# Designing a minibinder for the MutS2 Smr domain

The target is the Smr domain of endonuclease MutS2 from Staphylococcus haemolyticus.

Target sequence: LHLRGYRYEEAVSELDQYIDQAVLSNYEQVYIIHGKGTGALQKAVQNHLNKHKSVKSYRGGMPSEGGFGVTVAELK

Starting binder: QDEYSGALDFDAKRRPPFPDPDSPPVFDPVTGREYPVILILQRGEDAFAVFFDDDNQRYRRVRITRSQLRRLLQ

The two are predicted to dock like this:
Amino acid sequence: LHLRGYRYEEAVSELDQYIDQAVLSNYEQVYIIHGKGTGALQKAVQNHLNKHKSVKSYRGGMPSEGGFGVTVAELK
Amino acid sequence: QDEYSGALDFDAKRRPPFPDPDSPPVFDPVTGREYPVILILQRGEDAFAVFFDDDNQRYRRVRITRSQLRRLLQ
């Protein structure tokens, strides 16, 4: 069925829904596991987080947090 | 309140979860299966791994320890 992932637009849209739910539930941080791959998904995720009004800040994961395969979003 | 449908009310009719083919699995003791982790939520000392339960067609979460969190993140 699905040999490749979803298009970046669809993946980023799904992320939006998870972030909104996490904010409503008073979560403080979300660890987004996007993988290391080519970096294209990482860039798409971080660009989306940069413009999301409920995201206070974001960063790449520390080495102990999965490094480049993970983005950490701090929620408002 | 049902923990596997807890505070995160993900609608099973939504598009499939955020894909990460290399995402590490988490063990769910309710179903006895492992699922690829979609994302991890943290609040204070509590952390949860979110996955899609395809048998029940809903997103569910399981509480994870700091050791499990570290292992999932590598």

All structures and binding effects described here are computed predictions, not measurements.

## The binder's pairing strand and its surroundings

How does Q42->S in the binder's third strand change affinity for the target?

Prediction: It probably raises it. Serine keeps the backbone hydrogen bonds to target E28 and Q29, but its side chain bonds to Q29, whereas glutamine reached Y31. A short polar group may fit better beside the paired backbones. S42 is carried forward.

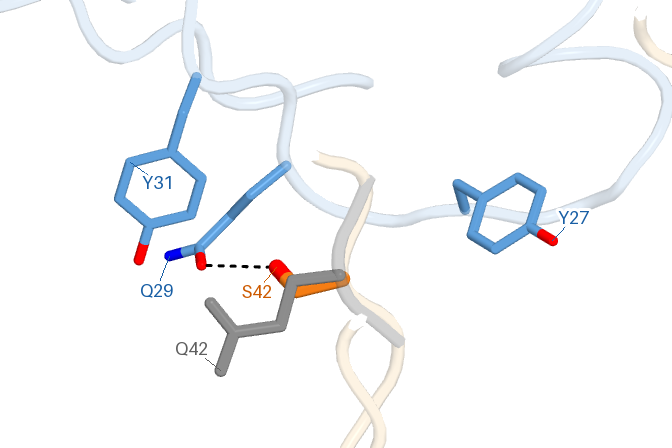
Q42->S, with the old side chain gray, the new one orange and target Y27, Q29 and Y31 blue. Each close-up shows one of several predicted models, with close polar atoms joined by dashes; the discussion ignores those that don't recur across predictions.

Does binding get worse or better with V37->N and S42->N together?

Prediction: Much worse, most likely. Loop residue V37 rested on target I33 and S42 bonded to target Q29, but the variant cannot be placed reliably. Either substitution could be responsible, and neither is kept.

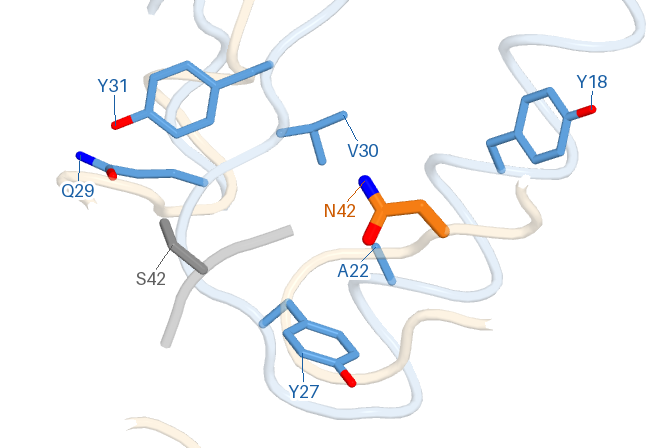
S42->N, laid onto the earlier pose, near target Y27, Q29 and Y31.

Does combining L41->Y with R70->M raise binding?

Prediction: It doesn't; it lowers it. The binder's strand residue L41 sat against target Y27 and V30, while R70 in its helix only grazed S64. Tyrosine may be too bulky here, though the pose is uncertain and the two effects cannot be separated.

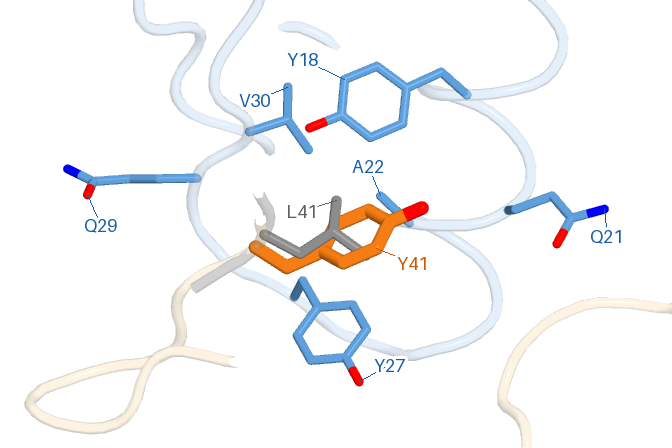
L41->Y beside target Y18, Y27 and V30.

What does R43->N, at the strand's end, do to affinity?

Prediction: It probably lowers it sharply. Arginine hydrogen-bonded to the backbone of target S25 and lay along N26, Y27 and E28. Asparagine may be too short to do the same, and no dependable binding position emerges.

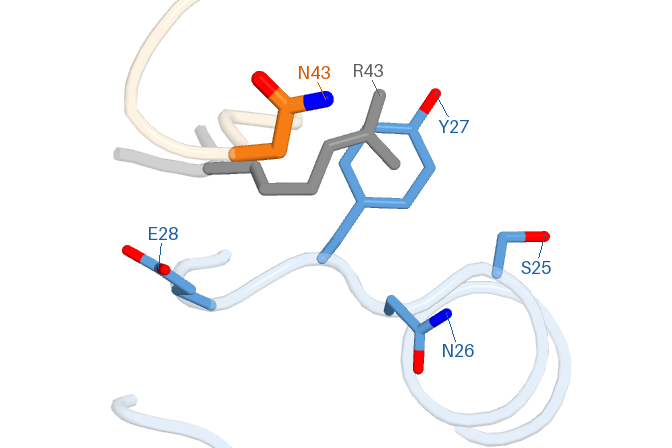
R43->N near target S25, N26, Y27 and E28.

## The long loop and the face of the sheet

Is binding worse or better with F18->M plus L41->Y?

Prediction: Far worse, most likely. The binder's loop residue F18 touched target A11 and L41, and its own L41 touched target Y27 and V30. With both hydrophobic contacts altered, the pose is unresolved. Both variants containing L41->Y fare poorly, but neither isolates it.

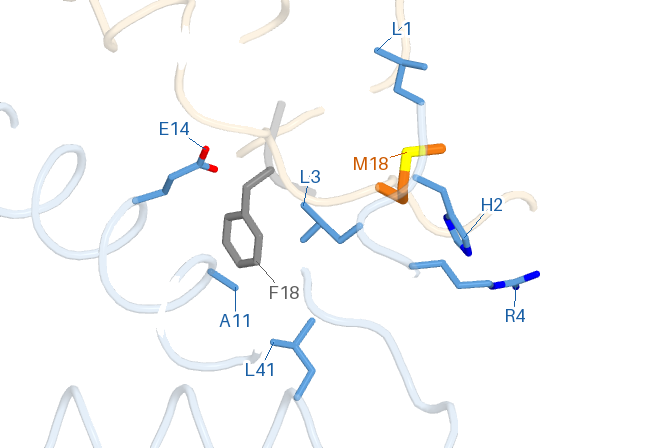
F18->M, overlaid on the earlier pose, near target A11, E14 and L41.

Does F18->Y on its own strengthen binding?

Prediction: No, it weakens it. The ring leaves target A11 and L41 for H2, and binder F10 loses target Q21. The added hydroxyl may be unwelcome in that nonpolar patch.

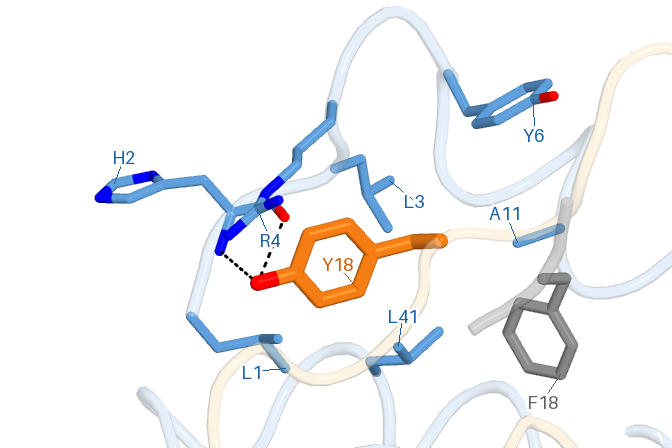
F18->Y with target H2, A11 and L41.

How does L39->H in the third strand affect affinity?

Prediction: It probably reduces it. Histidine still meets target Y18 and adds L1, while binder I38 loses Y18 and binder L41 gains it. Binder Q74 also reaches target S64. Despite the new contacts, a nonpolar side chain seems better suited to lie against this tyrosine.

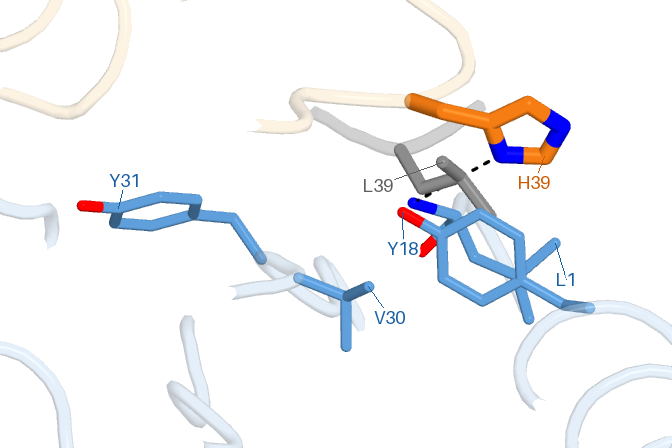
L39->H beside target L1, Y18 and V30.

Can you tell me whether F48->W makes binding worse or better?

Prediction: Most likely neither. Either ring reaches target Y27 from the fourth strand, so the larger one seems to add little, even with binder P17 now touching target Y18. F48 stays.

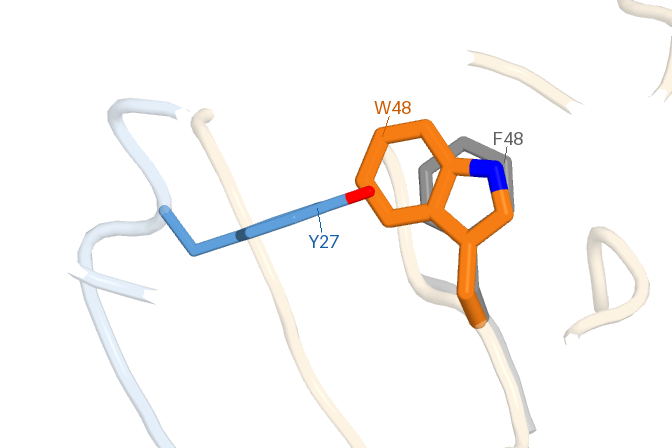
F48->W next to target Y27.

Does the loop substitution L8->Y raise binding?

Prediction: It doesn't; binding is about level. Leucine only brushed target Q21, and tyrosine finds no lasting partner, suggesting a peripheral position. Binder I38 loses target Y18 at little apparent cost. L8 stays.

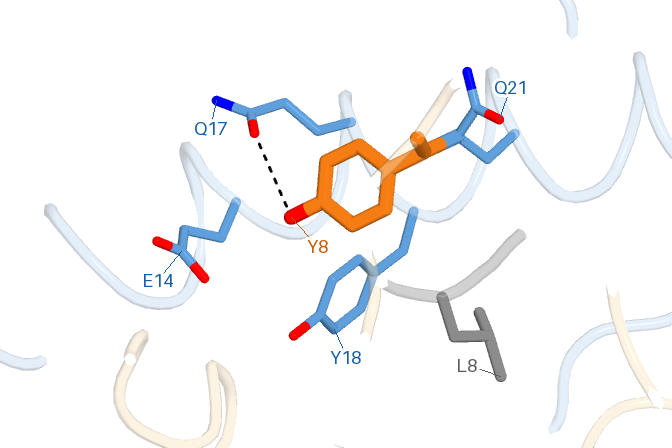
L8->Y, with the old binder laid onto the new pose, near target Y18 and Q21.

How do R15->E and P17->V together change affinity?

Prediction: They probably raise it. Valine settles against E14 in a target helix, which proline scarcely reached. Position 15 gives up a faint contact with target Y6, and binder L73 loses target V70. A closer-fitting loop may explain the gain, but neither substitution can be credited alone. Both are kept.

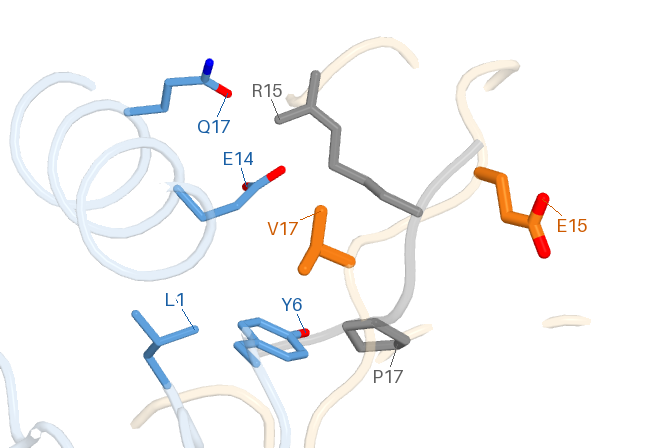
R15->E and P17->V near target Y6, E14 and Q17.

Does binding get worse or better with the reversal S42->Q?

Prediction: Worse than in the best design so far, most likely. Glutamine trades the side-chain bond to target Q29 for contact with Y31. Among other rearrangements, binder L69 loses target Y31 and binder L73 loses I33, so glutamine may compete with the binder's own helix. S42 stays.

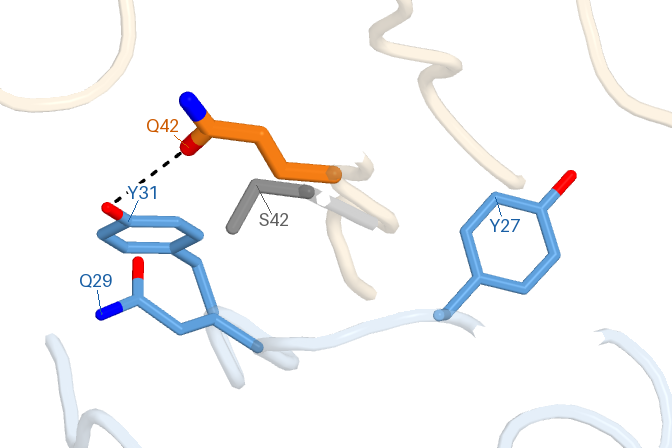
S42->Q with target Y27, Q29 and Y31.

Does Y59->K in the fifth strand improve binding?

Prediction: It does. Lysine lies against target Y18, though at this step without tyrosine's hydrogen bond. The binder shifts and its F18 gains target I32, so the benefit may come from the overall fit. K59 joins the best design so far.

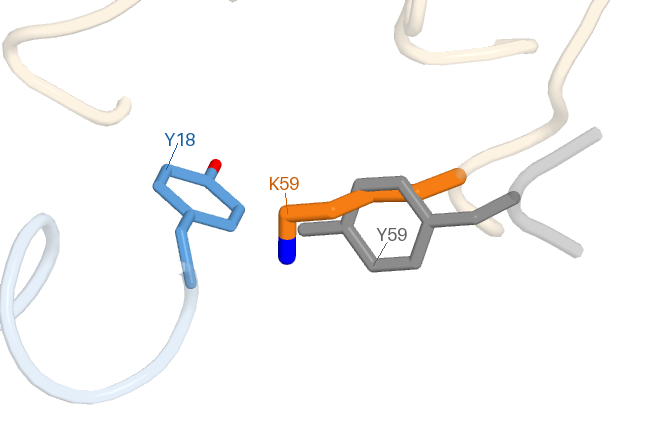
Y59->K beside target Y18.

## The flanking loops and the binder's helix

What happens to affinity with P24->F?

Prediction: It probably falls steeply. Proline lightly touched target I33, while phenylalanine holds no stable contact. The binder moves, and its R66 loses a hydrogen bond to target Y31. Proline's rigidity may matter for the shape of this loop.

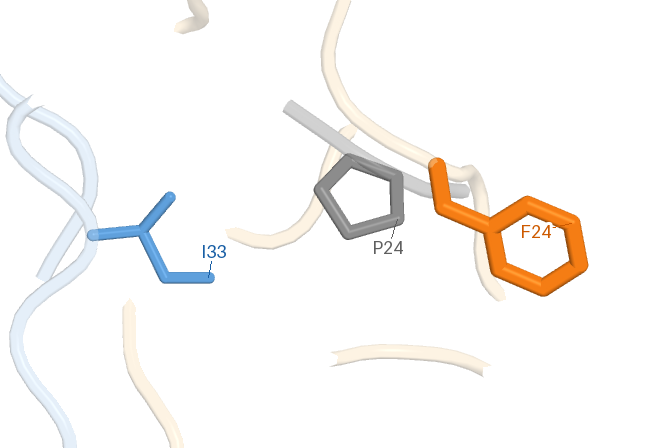
P24->F near target I33.

Is binding worse or better with L73->N in the helix?

Prediction: Much worse, most likely. Leucine nestled among target Y31, I33 and E65, with a backbone hydrogen bond to G66. Asparagine touches only target V70, the pose changes, and the bond from binder R66 to target Y31 disappears. A polar amide seems a poor match for this largely hydrophobic patch.

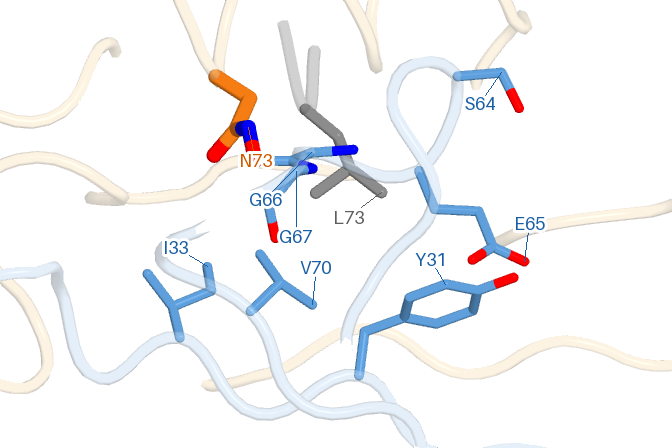
L73->N among target Y31, I33, E65, G66 and V70.

Does D20->G raise binding?

Prediction: It does. Aspartate skimmed target H34 and G35, and glycine has no steady partner. Elsewhere, binder F10 gains target E14, V17 gains target E10, and the E15 backbone bonds to target R7. Glycine's flexibility may let the loop settle against the target helix. G20 is kept.

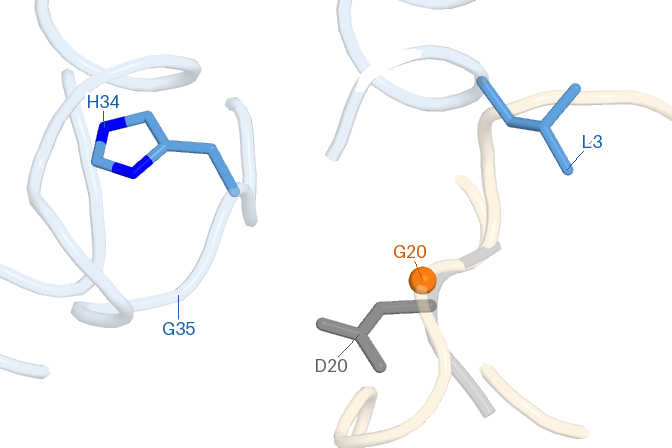
D20->G near target L3, H34 and G35.

How does Y4->H, near the binder's N-terminus, change affinity?

Prediction: It probably increases it. Tyrosine leaned on target Y18 and bonded to its backbone, whereas histidine makes no persistent contact. Binder F10 and F18 also stop packing against target E14. These losses do not explain the gain. H4 is carried forward.

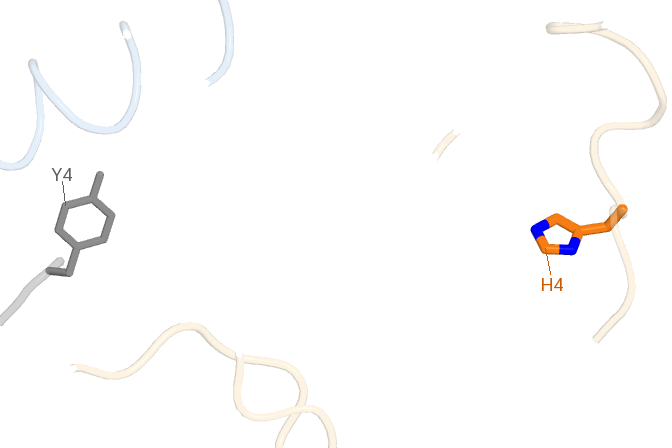
Y4->H, with the old binder laid onto the new pose and no target residue close enough to draw.

## Around target Y27 and the hydrophobic contacts

Does R61->M in the fifth strand make binding worse or better?

Prediction: Most likely neither. A hydrogen bond to target Y27 becomes a glancing touch. New contacts from binder F18 to target E14 and from binder L39 to target V30 may compensate. R61 stays.

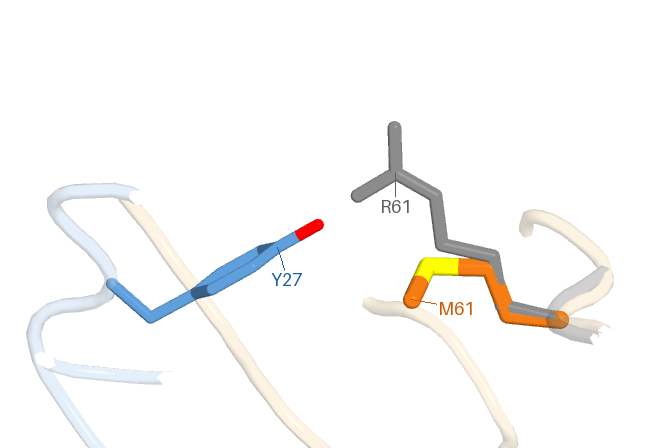
R61->M beside target Y27.

Do F18->E and L73->V together raise binding?

Prediction: They don't; they lower it greatly. Glutamate loses phenylalanine's contacts with target A11, I32, H34 and E14. The pose shifts, and binder E15 and V17 let go of target R7 and E14, respectively. V73 retains target E65 and G66 but misses I33. A charge in a hydrophobic site is a plausible cause, though the shorter valine may contribute.

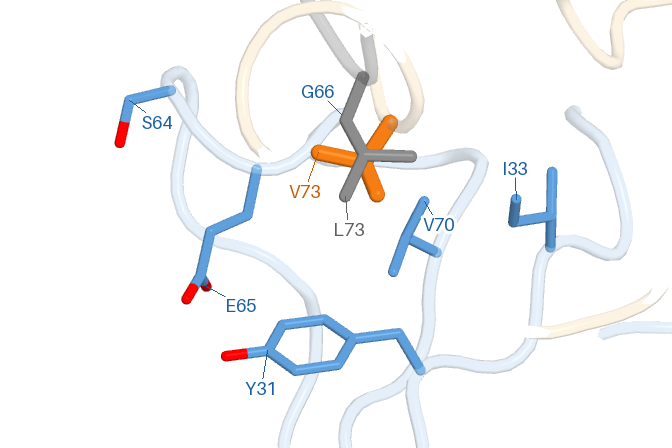
L73->V near target I33, E65 and G66.

How does R43->I change affinity?

Prediction: It probably lowers it a great deal. Arginine bonded to the backbone of target S25 and rested on Y27 and E28, but the variant has no reliable pose. Like asparagine, isoleucine lacks arginine's reach and charge, either of which may matter.

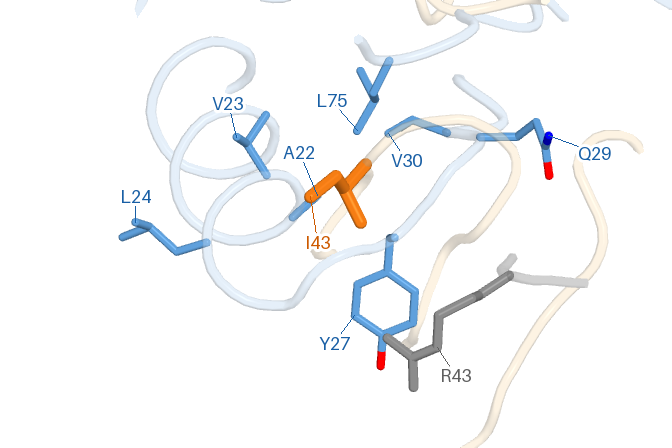
R43->I, laid onto the earlier pose, near target L24, Y27 and Q29.

## The whole interface

The best design overall carries Y4->H, R15->E, P17->V, D20->G, Q42->S and Y59->K, and is predicted to bind far better than the starting binder.

Final sequence: QDEHSGALDFDAKREPVFPGPDSPPVFDPVTGREYPVILILSRGEDAFAVFFDDDNQRKRRVRITRSQLRRLLQ

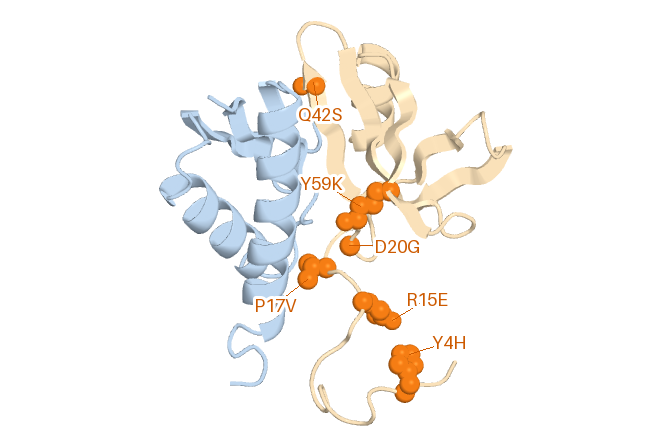
The final complex, with the target pale blue, the binder pale orange and the changed side chains as orange spheres.

What does this target want from a binder?

The predictions favor a strand whose backbone, at binder positions 40 and 42, pairs with target E28, Q29 and Y31. Along it, they prefer leucine at 39 and probably 41, a small polar serine at 42, and a long arginine at 43 reaching target S25.

On either side, they favor hydrophobic anchors: F18 against target A11 and I32, and L73 against target I33 and E65. The binder's loop does best with proline at 24, glycine at 20 and the E15 and V17 pair, while lysine at 59 is preferred over tyrosine beside target Y18. Binder positions 8, 48 and 61 tolerate the substitutions tried.

The changes to avoid, by these predictions, are more polar side chains at binder positions 18, 39 and 73, shorter ones at 43, glutamine at 42, and a bulky ring in place of P24.